The target is an SCP domain-containing protein from Sordariomycetes, possibly a single domain of it: MTPDQQKGLQVQNDGRKGKNLKPLEWDQKLCQEAQKWADHLAKDVGHMEHSKGDQRPNQGENLFWGWAQPGPYKDPYANAAHSWMNEASKYHGEKIGEGNFADFGHYTQCMWHSTTKVGMASATDKKGGVFVVGRYSPPGNWSGQKPY

Our starting binder is a nanobody: QVQLVESGGGSVQAGGSLRLSCAASGKTFSIFAMGWFRQAPGKEREGVAALIKVTDNTYYADSVKGRFTVSLDNAKNTVYLQMNSLKPEDTALYYCAATTGGSVNLFGPRSYDYWGQGTQVTVSA

This is the structural model for those sequences.
Amino acid sequence: MTPDQQKGLQVQNDGRKGKNLKPLEWDQKLCQEAQKWADHLAKDVGHMEHSKGDQRPNQGENLFWGWAQPGPYKDPYANAAHSWMNEASKYHGEKIGEGNFADFGHYTQCMWHSTTKVGMASATDKKGGVFVVGRYSPPGNWSGQKPY
Amino acid sequence: QVQLVESGGGSVQAGGSLRLSCAASGKTFSIFAMGWFRQAPGKEREGVAALIKVTDNTYYADSVKGRFTVSLDNAKNTVYLQMNSLKPEDTALYYCAATTGGSVNLFGPRSYDYWGQGTQVTVSA
């Protein structure tokens, strides 16, 4: 785990501790799966696009894209995690499927009570932007439920 | 709601320095990143410098790298742009901007939700 990956994990786990949730564990298999999707986004797609359910069986997924020209985009794992957790400011206790999921859905996955593992990976696109993919197991964001 | 107020613009001779300030108020805890942009007459608005609030990462356009420094005073919710070794081509209206996050191009104006009124910087030869 790189120093930036450690920061990306710690940002999420600090938030989870604040809601009395168990910390996420870093999982190398989830990192490998995240890397496949990050590489695909950077090489083949060129924009954020969630994988399909059959491309990530039994996993949740968070996406981030950052660009600062000239690069490189610094601390992509820490900044992705901060961006996801900053959605806390827009979450007001909605069940998944209520409200505007795009406003808070990254946060609720990071904070999902039954999720125990996370893996993160990144890839740089042709423009110098960085995709960050987070994979979570067991998956969160179940319709009709709350993260905590 | 975030409100941004710039100050510190003015006229200087080439080689001089200015310090711009941008005071943020309102829901400042929701800010993910802040940027400085500039627009010269007849030109498009361009990114100059950007800062990600929580990590304090900073970014600079090539045209200002080594001359400008962006910094944050969290206690005052104020971002500064220290501009040194100013050149006539730095003459522009300078804007402060803030975004609440998401996936963003830090130098793309469309990525920013809140804008100040701008402060004029004029650099004479």

The site combines a helical face of the target, from A78 to K90, with a strand at L63 to G66, the loop that follows it, and M48. The nanobody's CDR1 lies against the helix, CDR2 meets the helix and loop, and CDR3 runs along the strand and loop. Numbering is sequential along each chain, without an antibody scheme.

Every structure and binding effect here is inferred by computation, not observed. Each candidate makes substitutions in the current lead, the best nanobody so far, and is compared with it.

## Candidate 1: F32→R and Y59→R

We begin with F32→R in CDR1 and Y59→R in CDR2. F32 rests on the target's H82 and S83, while Y59 lies against target A68 and K74 and hydrogen-bonds to the K74 backbone.

Predicted binding is greatly reduced, and no reliable pose emerges. Trading aromatic rings for flexible, charged chains probably costs packing, though we cannot separate the two substitutions.

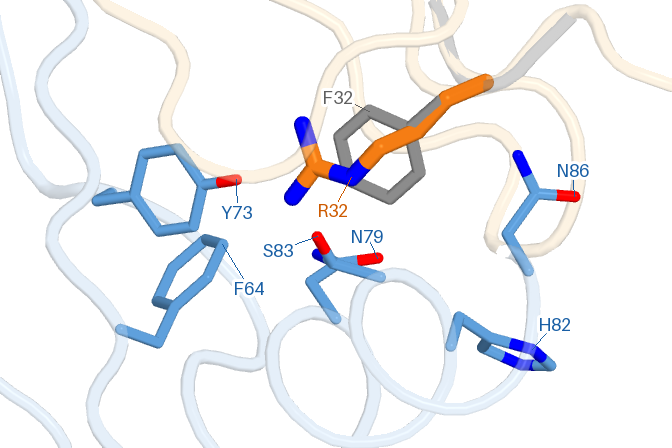
F32→R overlaid on the earlier pose near target H82 and S83, with the old side chain gray, the new one orange and target residues blue. The close-ups each come from a single predicted structure, whose polar contacts are dashed; the description keeps to bonds found in a majority of the models.

## Candidate 2: N57→E and F107→H

In CDR2, N57 touches target K74 and hydrogen-bonds to D75 and N79. In CDR3, F107 leans on target Q69. We try N57→E with F107→H.

The pair is predicted to be deleterious. H107 adds a hydrogen bond to Q69, and E57 still bonds to N79, but its negative charge sits near the target's D75. The pose shifts, taking the binder's F32 off H82 and S83. Charge repulsion is a plausible contributor.

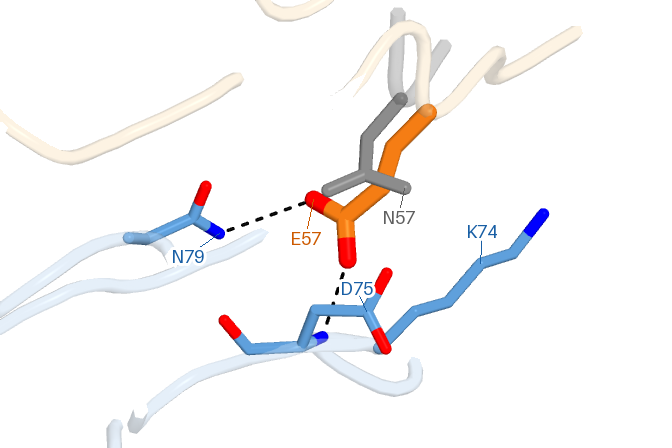
N57→E beside target K74, D75 and N79.

## Candidate 3: I52→Y and T55→L

Both I52→Y and T55→L lie in CDR2. I52 sits against target Y73 and N79, and T55 touches and hydrogen-bonds to N79.

Here predicted binding is sharply reduced. Y52 gains a hydrogen bond to Y73, and L55 spreads over A78, N79 and H82. But leucine cannot replace threonine's bond to N79, and the binder's N57 loses its own. Together, the larger side chains may disrupt the polar network around N79.

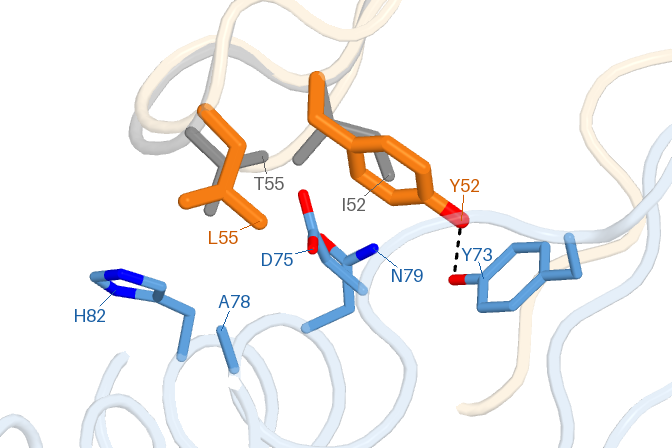
I52→Y and T55→L with target Y73, A78, N79 and H82.

## Candidate 4: G102→S

Now take G102→S, at a CDR3 glycine whose backbone hydrogen-bonds to target S83.

This small addition is predicted to be strongly deleterious. Serine only grazes the target's F64, W65, S83, E87 and H106. The bond to S83 disappears, as does the one from binder T100 to target N86. The loop probably needs glycine's compactness or backbone freedom here.

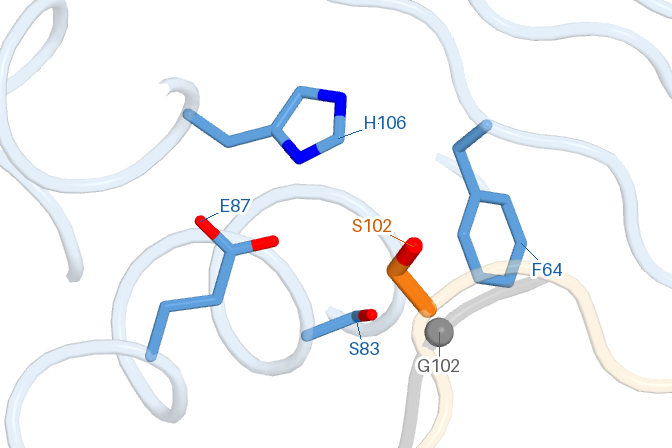
G102→S among target F64, S83, E87 and H106.

## Candidate 5: F32→L

With F32→L, leucine replaces the CDR1 ring that lies on target H82 and S83.

Predicted binding is heavily reduced, and the nanobody has no dependable placement. Since leucine is also hydrophobic, the result suggests that the ring's size and flat shape matter.

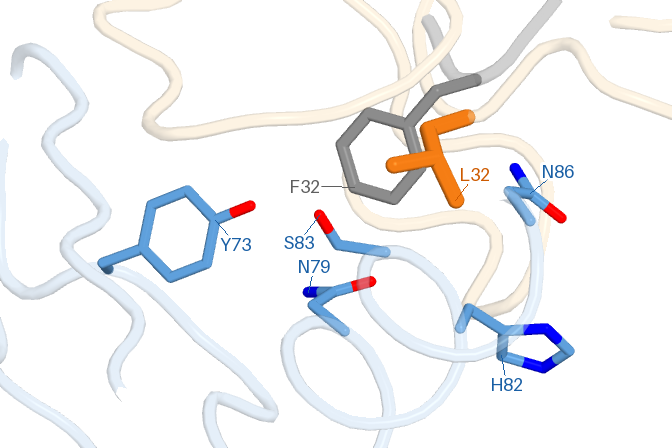
F32→L near target N79, H82 and S83.

## Candidate 6: T55→Q and Y59→H

Next come T55→Q and Y59→H in CDR2. T55 hydrogen-bonds to target N79, and Y59 to the backbone of target K74, while also covering A68 and K74.

Together they are predicted to be deleterious. Q55 reaches A78, N79 and H82, but its hydrogen bond goes to H82 instead. H59 keeps the packing without the backbone bond. Either lost bond could matter, and the wider contact apparently does not compensate.

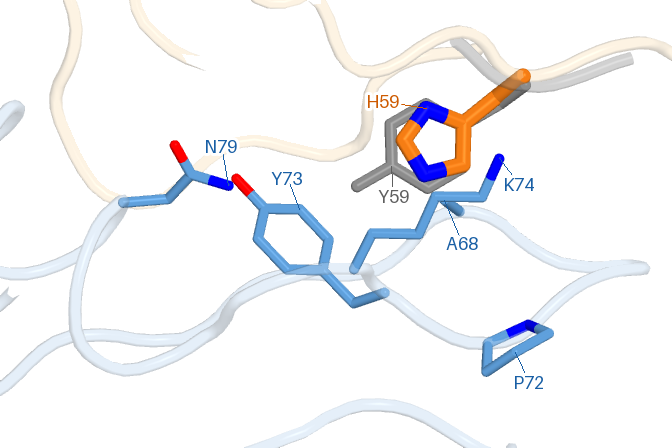
Y59→H beside target A68, Y73 and K74.

## Candidate 7: S103→E

The CDR3 residue S103 nestles against target M48 and W65 and hydrogen-bonds to the W65 backbone. The substitution is S103→E.

Predicted binding is reduced. Glutamate touches the same residues without that bond. A charged group probably sits poorly beside these largely nonpolar neighbours.

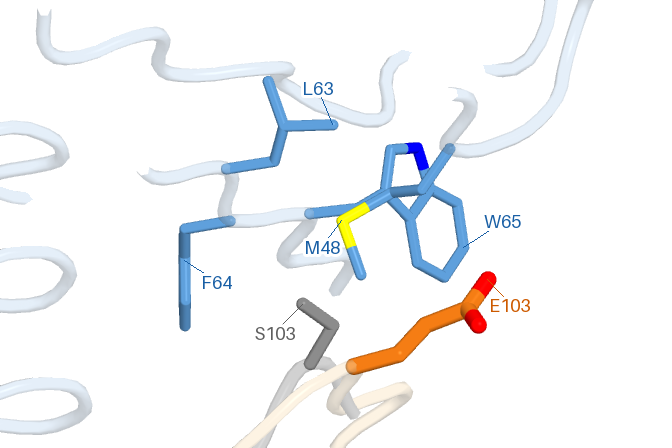
S103→E with target M48, F64 and W65.

## Candidate 8: S30→I and V54→A

We combine S30→I in CDR1 with V54→A in CDR2. The backbone of S30 hydrogen-bonds to target N86, and V54 touches target H82.

The combination is predicted to be beneficial, and it becomes the current lead. I30 keeps the backbone bond and takes over contact with target S89 from the binder's F29. A54 still meets H82, and binder F32 now reaches N79. A closer fit along the helix may be the reason, but neither substitution can take the credit alone.

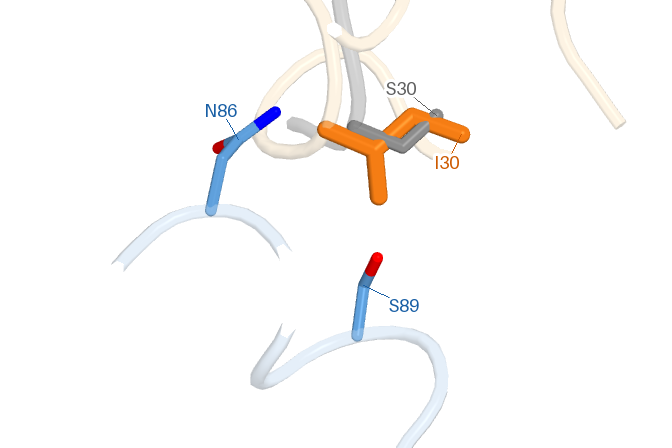
S30→I beside target N86 and S89.

## Candidate 9: T55→N and V104→M

This candidate carries T55→N in CDR2 and V104→M in CDR3. T55 packs against and hydrogen-bonds to target N79, while V104 pairs its backbone with those of target W65 and W67.

We see reduced predicted binding. These hydrogen bonds survive, but N55 and the binder's F32 no longer pack against N79, and binder I52 leaves Y73. Looser packing or methionine's extra length could be responsible.

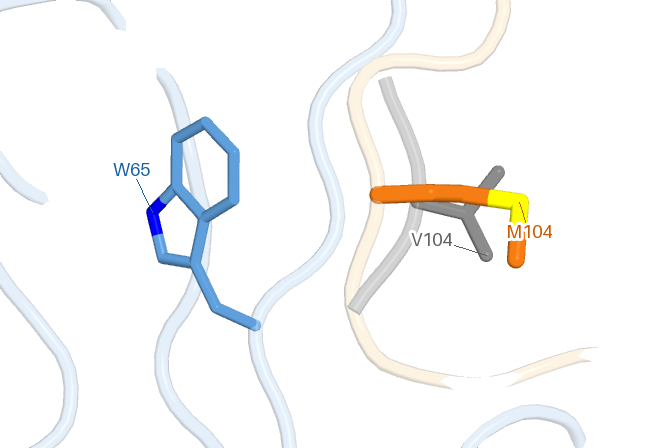
V104→M next to target W65.

## Candidate 10: F32→S

In the current lead, the CDR1 residue F32 spans target N79, H82 and S83. What does F32→S do?

It is predicted to be highly deleterious. Serine merely brushes target N86 and presumably leaves the ring's space unfilled. As with leucine, a smaller, nonaromatic side chain seems unable to support this contact with the helix.

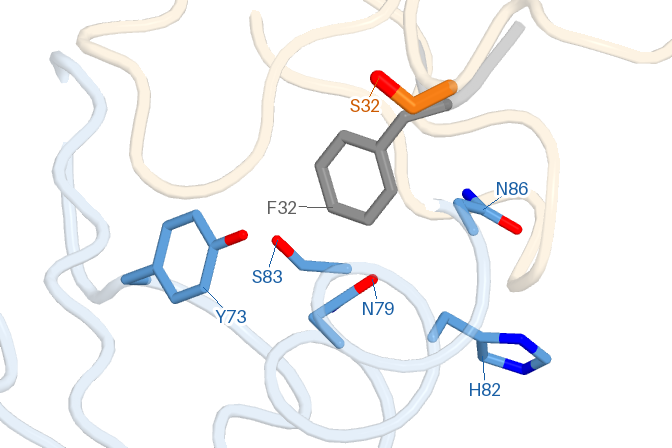
F32→S near target N79, H82, S83 and N86.

## Candidate 11: I52→N

I52→N puts an amide in place of the CDR2 hydrocarbon chain that contacts target Y73 and N79.

Predicted binding is improved, and we carry N52 forward in the current lead. It hydrogen-bonds to Y73 and N79. The binder's F32 also gains contact with target F64, although binder S103 loses its M48 contact and its bond to W65. A compact polar group seems to suit this spot. Tyrosine also bonded to Y73, but was much bulkier and came with another substitution.

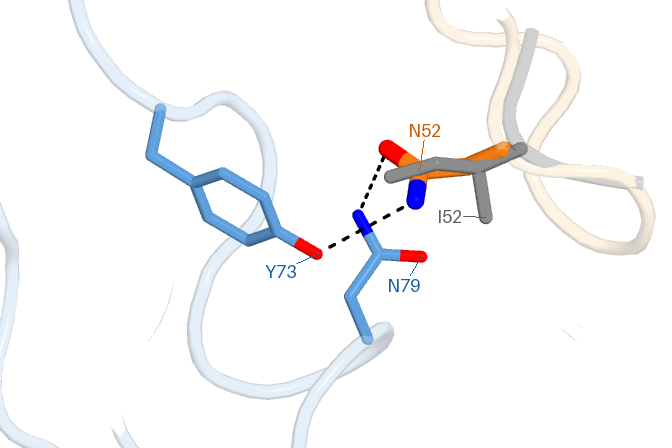
I52→N with target Y73 and N79.

## Candidate 12: Y59→R and G102→I

Here Y59→R in CDR2 joins G102→I in CDR3. Y59 lies across target A68, Y73 and K74 and bonds to the K74 backbone, while G102's backbone bonds to target S83.

Predicted binding is drastically reduced, with no trustworthy pose. If serine is poorly tolerated at binder position 102, isoleucine is likely to be as well. Arginine's own effect remains unresolved.

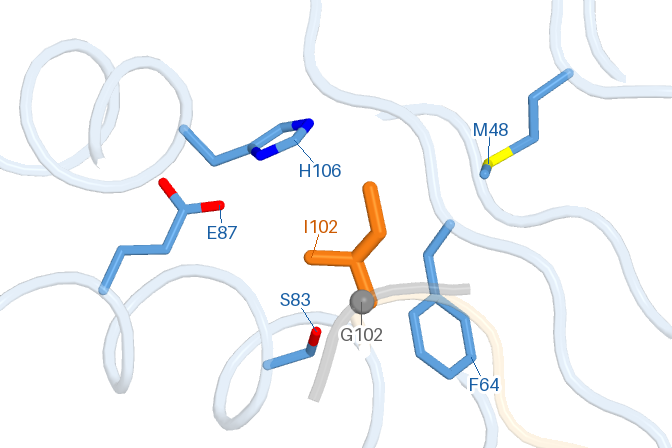
G102→I among target M48, F64, S83, E87 and H106.

## Candidate 13: F107→R

Further along CDR3, F107 now rests on target A68 and Q69. We try F107→R alone.

The predicted effect is strongly deleterious. Arginine finds no lasting contact with the target. The binder also loses hydrogen bonds from V104 to target W65, from L106 to W67, and from N52 to Y73. The phenyl ring may therefore help hold CDR3 in position for backbone pairing.

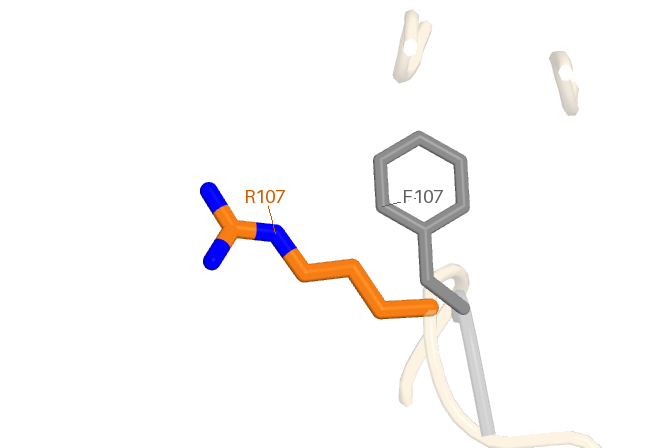
F107→R with the earlier binder overlaid on the new pose and no target residues drawn.

## Candidate 14: V104→G

V104→G removes a CDR3 side chain that touches target F64, at a position whose backbone pairs with target W65 and W67.

This is predicted to be beneficial, so G104 enters the current lead. The backbone pairing remains, and the neighbouring S103 recovers its contact with target M48 and its bond to W65. Glycine probably lets the loop settle against the strand, which would also fit the earlier result with methionine.

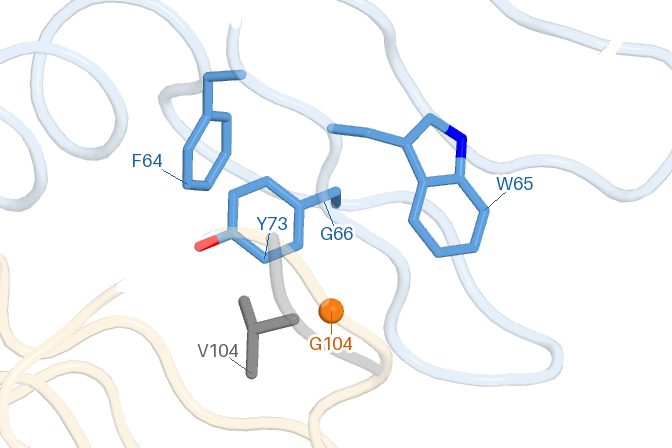
V104→G beside target F64, W65, G66 and Y73.

## Candidate 15: F32→I and S103→K

We pair F32→I in CDR1 with S103→K in CDR3. F32 contacts target F64, N79, H82 and S83. S103 touches target M48 and W65 and bonds to the W65 backbone.

Predicted binding is severely reduced, and the model cannot settle on a pose. Losing the ring may be enough, judging from leucine and serine, though a long, charged chain at binder position 103 could also contribute.

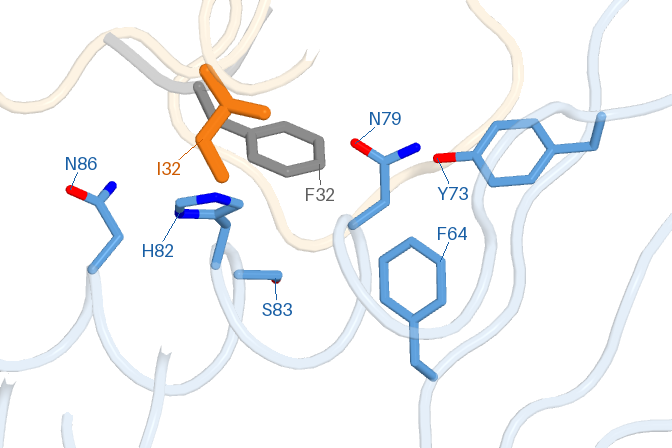
F32→I near target F64, N79, H82 and S83.

## Candidate 16: G104→W

G104→W places an indole ring on the CDR3 residue that pairs its backbone with target W65 and W67.

The substitution is predicted to be very deleterious, leaving no credible pose. Crowding is the likely reason, consistent with glycine being favored over valine here.

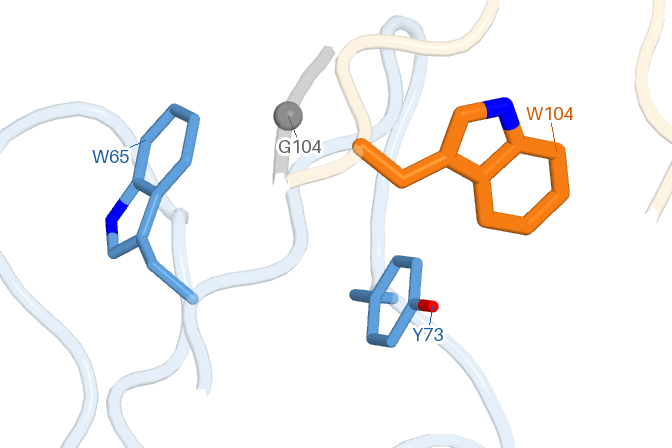
G104→W near target W65 and Y73.

## What the predictions favor

The best design overall is candidate 14, which carries S30→I, I52→N, V54→A and V104→G. Its modelled interface is confident, and its predicted binding is greatly improved over the start.

Its sequence is: QVQLVESGGGSVQAGGSLRLSCAASGKTFIIFAMGWFRQAPGKEREGVAALNKATDNTYYADSVKGRFTVSLDNAKNTVYLQMNSLKPEDTALYYCAATTGGSGNLFGPRSYDYWGQGTQVTVSA

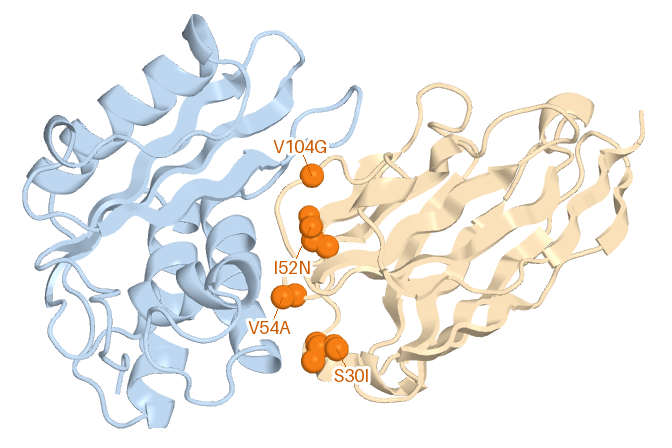
The final complex, with the target pale blue, the binder pale orange and the side chains that differ from the start as orange spheres.

Along the target's strand and loop, the predictions favor a close-fitting CDR3 whose backbone pairs with W65 and W67 through binder positions 104 and 106. That means glycine at 102 and 104, a small serine at 103, and phenylalanine at 107 against target Q69.

On the helix, they favor phenylalanine at binder position 32, covering target N79, H82 and S83 and reaching F64. Around target N79, they favor the short polar side chains of binder N52, T55 and N57, with Y59 lying along the target's loop. The evidence for the binder's 55, 57 and 59 comes only from paired substitutions, and I30 and A54 are likewise supported only together.

The things to avoid are losing the ring at binder position 32, adding bulk at 102 or 104, putting a long charged chain at 103 or 107, and probably placing an acid beside the target's D75.